# Shaping a minibinder against an ArsR-type protein

The target is an HTH arsR-type domain-containing protein from Bacillus.

Target sequence: MPKAFYMNINDYERPADILRMLGHPMRLMIVRELISKGPLNVSELQKLLRVPQSTMSQQLIKLKQFKMVSYERKGNEIYYKVSDEKVIESMKELECLQQWT

Starting binder sequence: SLFKEVGGEGVRRLRKMLSPIMSEKDFYEILERAARRLGFSPNDPKAVREFGRHLARKQGAILLMMVDFLKRNKTHIITEDQIVDIIVEAIRQ

The predicted pose of the binder on its target:
Amino acid sequence: MPKAFYMNINDYERPADILRMLGHPMRLMIVRELISKGPLNVSELQKLLRVPQSTMSQQLIKLKQFKMVSYERKGNEIYYKVSDEKVIESMKELECLQQWT
Amino acid sequence: SLFKEVGGEGVRRLRKMLSPIMSEKDFYEILERAARRLGFSPNDPKAVREFGRHLARKQGAILLMMVDFLKRNKTHIITEDQIVDIIVEAIRQ
């Protein structure tokens, strides 16, 4: 009989979701900036990435829904950050690939 | 095996990803089969390094293809042959 392995899909769903979310160029760039520069508000992200505010807000909503980023409030502004270690680890692995070529 | 010694981050990360479901022996047998099908001799250090670079570049694709396979077939079971096929397909893309 051919060798077969038990692969519990529940153990891989979160990493797979992270990879699918990061497979979008703008979401990849947003997450990279948040990991690299720490908490940023929408205006700061918009200036760094040179995209319309409505587009930025739509992507941040999606990132929040999939728990890729979280909110923290500083005065009247809402700042986004990445604190999920699995997201940070996934970004490190993606950037490591770029360094190998 | 040369995969462990010179396969680099691509081999190390894929090993970490698959270690919960298979033995070290089974893992390297799968890598040998995939490498041979792609034309990389398992006994050539240069070929093994190049194969490892392809694995690193395609690690995300390999994971997603394995997950998609499990979902599409409504199963938690994946065979050695299916994993080899997925690795080969991912690298050829």

All structures here are predictions, and the binding outcomes are computed from them rather than measured.

## The central contacts and their borders

In which direction does L63F/H76N push predicted binding? Upward, so this design becomes the incumbent, the base for further swaps. On binder helix 4, Phe63 keeps leucine's contacts with target Tyr12 and Pro15 and trades Leu19 for Ala16. In a binder loop, Asn76 preserves the hydrogen bonds to the backbone of target Met7 and Ile9, while its packing shifts from Ile9 to Asn8. An aromatic ring may suit the hydrophobic patch, but this trial cannot credit either swap alone.

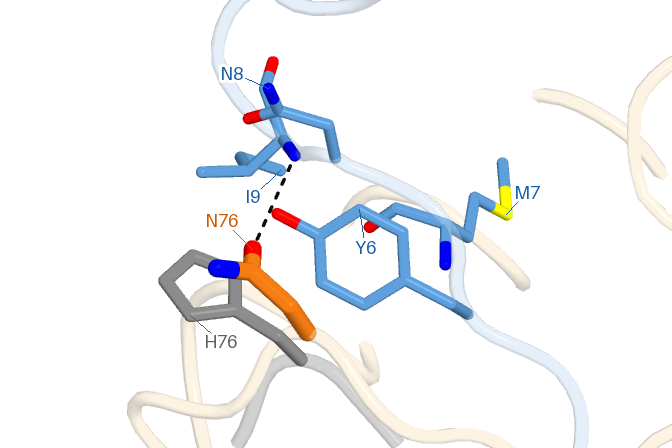
H76N, with the old side chain in gray, the new one in orange, and target Tyr6, Met7, Asn8 and Ile9 in blue. These views use one predicted model apiece and draw its polar contacts as dashes; the text follows the consensus of the predictions, so the two can differ.

How does R13F alter the interaction with the target? The predicted interaction is enhanced, and the swap is kept. On binder helix 2, Arg13 lay against target Leu97, whereas Phe13 meets target Leu19 and Glu93. The ring probably covers this partly nonpolar surface better than a flexible, charged chain. Binder Lys16 also regains a salt bridge to target Glu89.

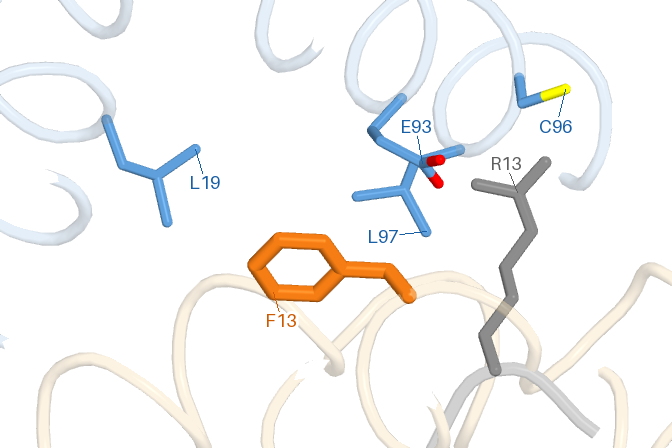
R13F beside target Leu19, Glu93, Cys96 and Leu97.

Should K71L be considered a gain-of-binding variant? No, it is predicted to lose binding, and the incumbent stays. Lys71, on binder helix 4, touches target Ile9 and sits near the like charge of target Arg20. Leucine keeps the contact and removes the apparent repulsion, so these local changes do not explain the loss.

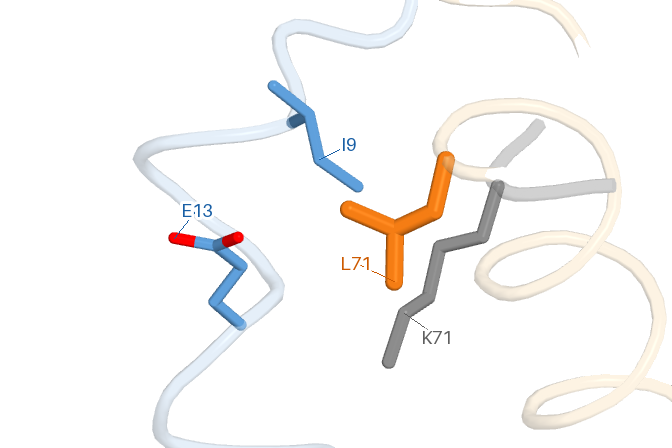
K71L beside target Ile9 and Glu13.

Will the target be bound less tightly after F13Y/V67I? Yes, far less tightly in the model, so neither swap is kept. Binder Tyr13 retains target Glu93 but loses Leu19. On binder helix 4, Ile67 adds target Tyr12 to valine's contact with Ala16. The new hydroxyl may be awkward to bury, or the extra carbon may crowd the interface.

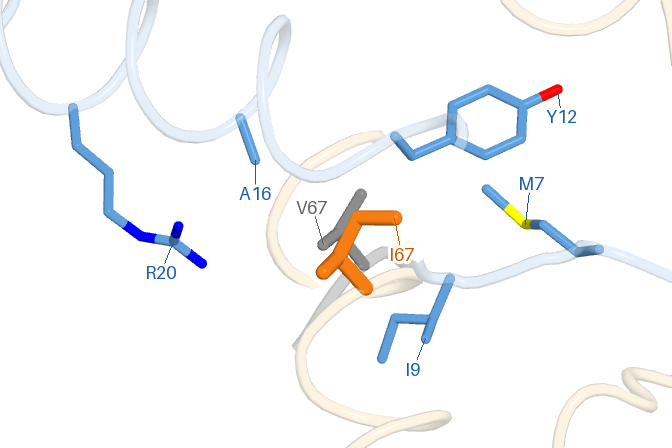
V67I among target Met7, Ile9, Tyr12, Ala16 and Arg20.

Is M17F expected to improve, impair or maintain binding? It likely impairs binding and is dropped. Met17, on binder helix 2, rests against target Tyr12 and Pro15, and its backbone hydrogen-bonds to that tyrosine. Phenylalanine touches target Met7 and Tyr12 but gives up both Pro15 and the bond, suggesting that a flexible chain fits this space better.

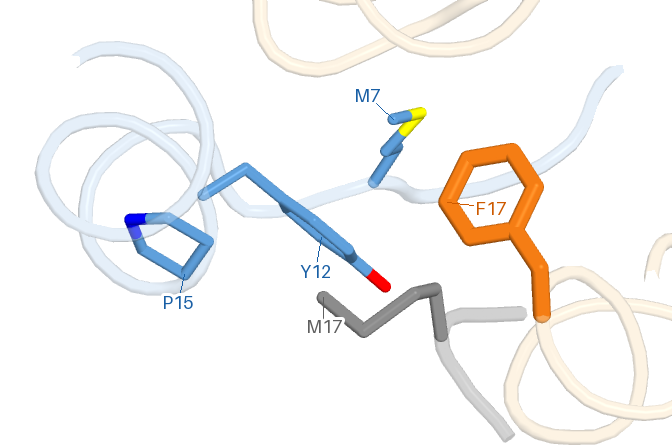
M17F beside target Met7, Tyr12 and Pro15.

Could F63Q/D68W cost the binder some of its grip? Yes, the predicted grip loosens greatly, and the incumbent stands. On binder helix 4, Phe63 covered target Tyr12, Pro15 and Ala16, while Asp68 formed a salt bridge with target Arg20. The variant cannot be placed reliably on the target, so its contacts are unknown. Losing either the hydrophobic cover or the charge pair could be responsible.

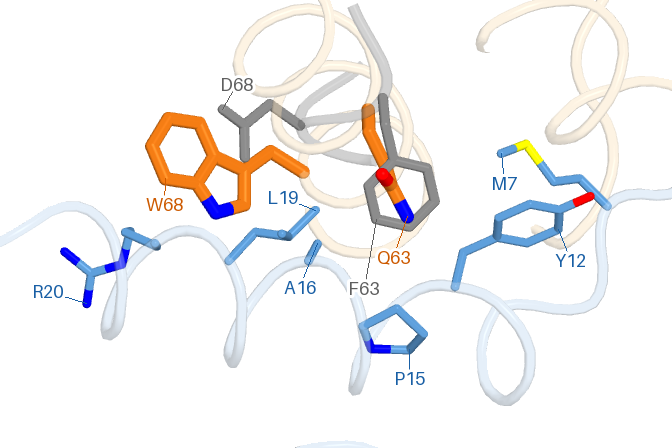
F63Q/D68W with target Tyr12, Pro15, Ala16, Leu19 and Arg20.

## Along the target's N-terminal strand

Which way does I30F move predicted binding? Downward, so isoleucine stays. Ile30, on binder helix 3, sits against target Phe5, but phenylalanine finds no lasting contact with the target. The ring may simply not fit where the smaller, branched side chain does.

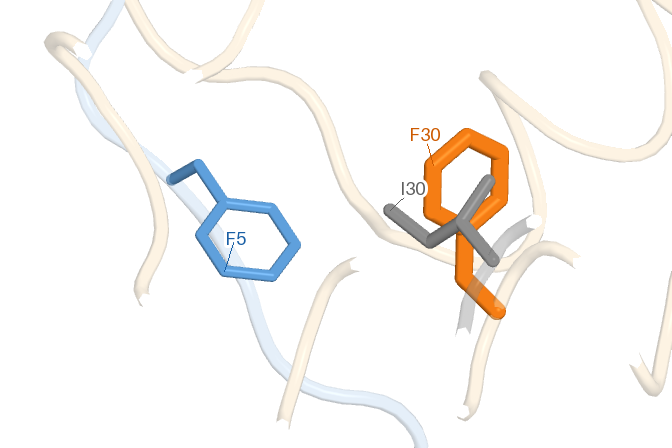
I30F beside target Phe5.

What does T79D do to the interaction? It leaves the modelled interaction essentially unaltered and is not carried forward. Thr79, on the binder's strand, only grazes target Lys3, Ala4 and Phe5. Aspartate settles against target Pro2 and Ala4, and binder Glu80 and Asp81 pick up contacts too. Extra contacts evidently need not make a better design.

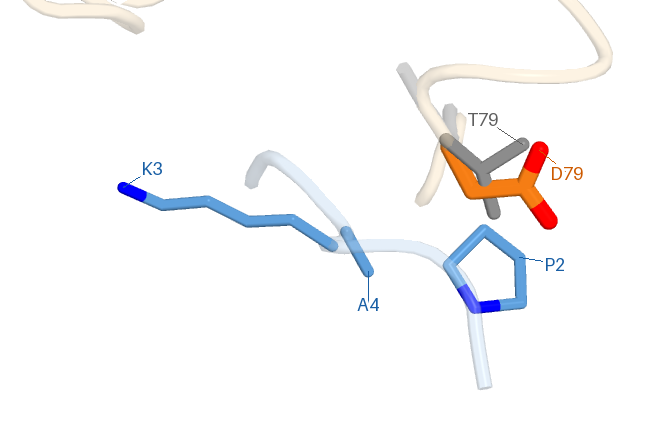
T79D beside target Pro2, Lys3 and Ala4.

## Around target Leu97, Met7 and Ile9

Does H54L/Q59L count as a gain-of-binding variant? No, it loses predicted binding and is set aside. Both positions lie on binder helix 4. Position 54 has no stable target contact before or after, while Leu59 loses glutamine's contact with target Leu97. That loss may matter, although an indirect effect of H54L is also possible.

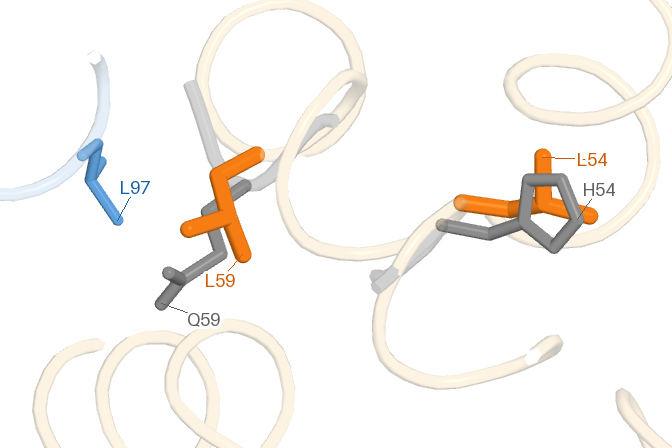
H54L/Q59L with target Leu97.

Will the target be held less tightly after F13M/L70S? Yes, the predicted hold is much weaker, and the pair is discarded. Binder Met13 keeps target Glu93 and exchanges Leu19 for Leu97. On binder helix 4, Leu70 nestled against target Met7 and Ile9, which the small, polar serine hardly reaches. Lost hydrophobic packing is a plausible cause, but the two swaps cannot be separated here.

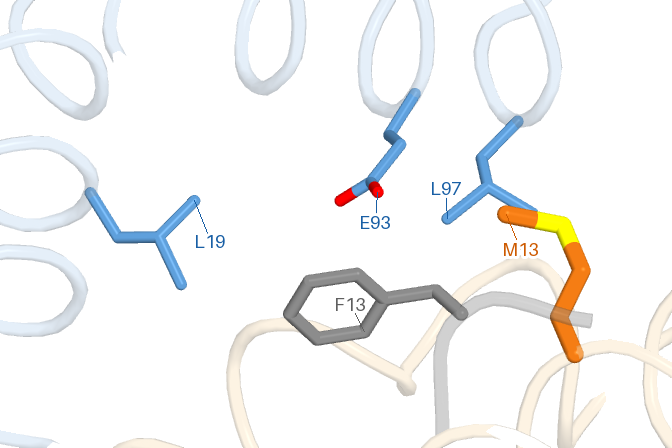
F13M beside target Leu19, Glu93 and Leu97.

Would you expect L70N to improve, impair or maintain binding? It is predicted to impair binding severely, so leucine remains. Binder Asn70 makes a hydrogen bond to the backbone of target Met7 in place of leucine's packing against Met7 and Ile9. This lone swap suggests that the site needs nonpolar bulk, which also fits the trial with serine.

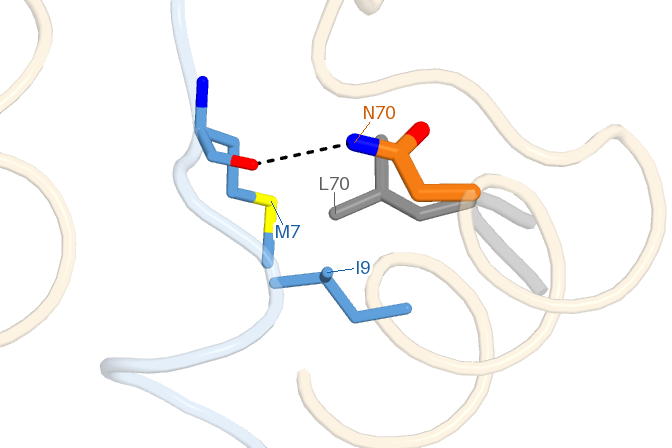
L70N beside target Met7 and Ile9.

Could Q59A weaken the binder's grip? No, the computed grip tightens, and this design becomes the incumbent. Binder Ala59 touches target Leu97 just as glutamine did. Meanwhile, binder Glu9 gains target Cys96 and Leu97, and target Leu19 passes from binder Phe13 to Phe63. A small, helix-friendly residue may let the surfaces settle closer, consistent with the earlier loss when leucine occupied this position.

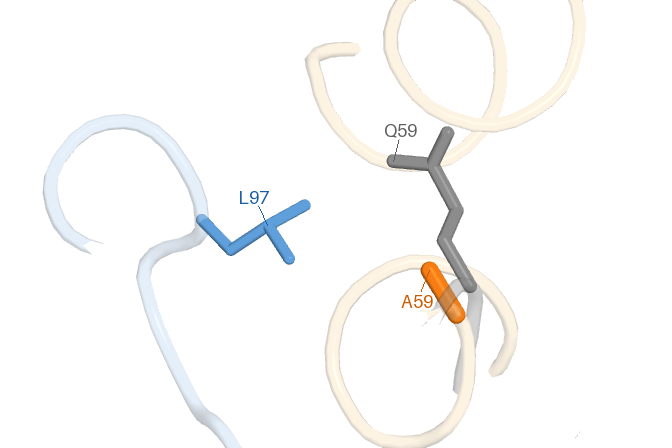
Q59A beside target Leu97.

In which direction does E9A push predicted binding? Nowhere; it stays about level, and the incumbent keeps Glu9. On binder helix 2, glutamate touches target Cys96 and Leu97, whereas alanine touches Leu97 and Trp100. The charge appears dispensable here.

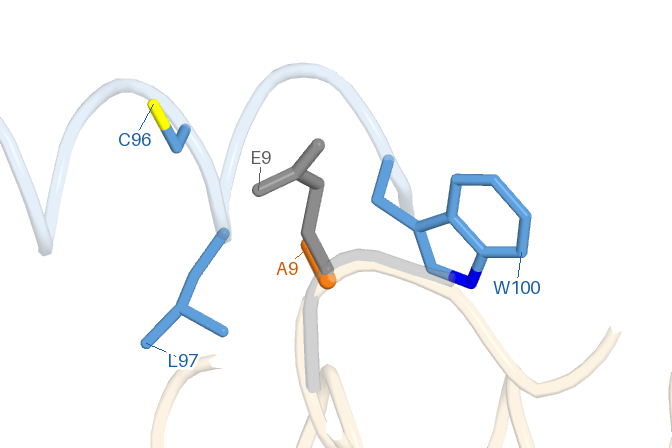
E9A beside target Cys96, Leu97 and Trp100.

How does A59M change the interaction? The predicted interaction is sharply diminished, so alanine is retained. Binder Met59 still reaches target Leu97, but binder Glu9 loses that residue. Target Tyr12 also loses its hydrogen bond with binder Met17 and its contact with binder Ile21. A long side chain may prop the surfaces apart, in keeping with alanine's advantage over glutamine.

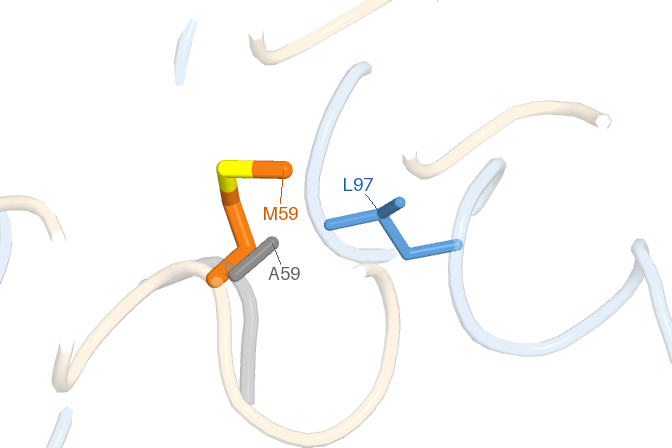
A59M beside target Leu97.

## Around target Tyr12

Should F63W be called a gain-of-binding variant? No, it loses a great deal of predicted binding and is rejected. Binder Phe63 spans target Tyr12, Pro15, Ala16 and Leu19, while tryptophan keeps only Tyr12 and Leu19. The salt bridge from binder Lys16 to target Glu89 disappears as well. The double ring is probably too large for a site that accepts leucine or phenylalanine.

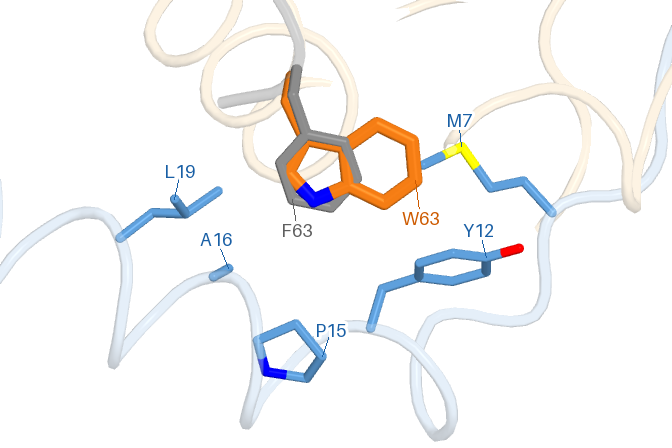
F63W among target Met7, Tyr12, Pro15, Ala16 and Leu19.

Will the target be bound less tightly after I21F? No, about equally tightly in the prediction, and the incumbent is unchanged. Ile21, in a binder loop, touches target Tyr6, Met7 and Tyr12. Phenylalanine keeps these and adds target Phe5, so the loop seems to have room for a ring without profiting from it.

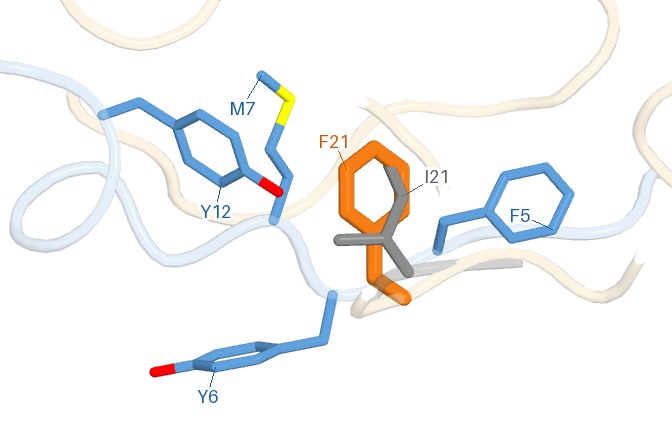
I21F beside target Phe5, Tyr6, Met7 and Tyr12.

## The whole interface

The best design carries R13F/Q59A/L63F/H76N. Its interface is modelled with confidence, and it is predicted to bind far better than the start.

Final binder sequence: SLFKEVGGEGVRFLRKMLSPIMSEKDFYEILERAARRLGFSPNDPKAVREFGRHLARKAGAIFLMMVDFLKRNKTNIITEDQIVDIIVEAIRQ

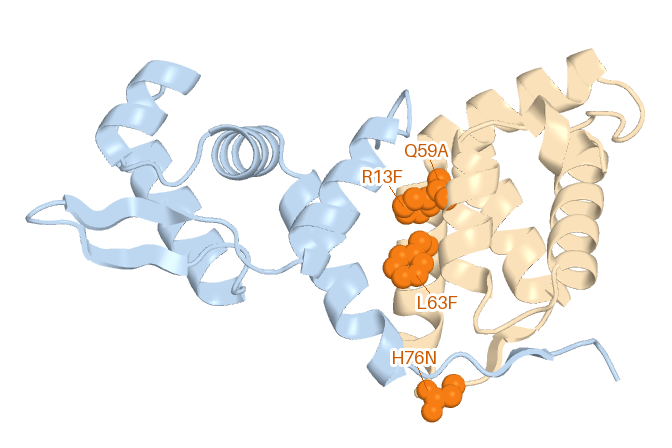
The final complex, with the target pale blue, the binder pale orange and the changed side chains as orange spheres.

What does this target want from a binder? The predictions favor nonpolar side chains of well-matched size: binder Phe63 over target Tyr12, Pro15, Ala16 and Leu19, binder Leu70 against target Met7 and Ile9, and binder Phe13 with a small Ala59 beside target Leu97. They also favor keeping the binder's flexible Met17, branched Ile30 and charged Lys71.

Around these, the favored design pairs the backbone of binder Asn76, Ile78 and Glu80 with target Met7, Phe5 and Lys3. It also retains salt bridges to target Lys3, Arg20 and Glu89, although no trial isolates their worth. Binder positions 9, 21 and 79 tolerate the swaps tried. The predictions argue against a polar residue at binder position 70, a long one at 59, tryptophan at 63, and phenylalanine at 17 or 30.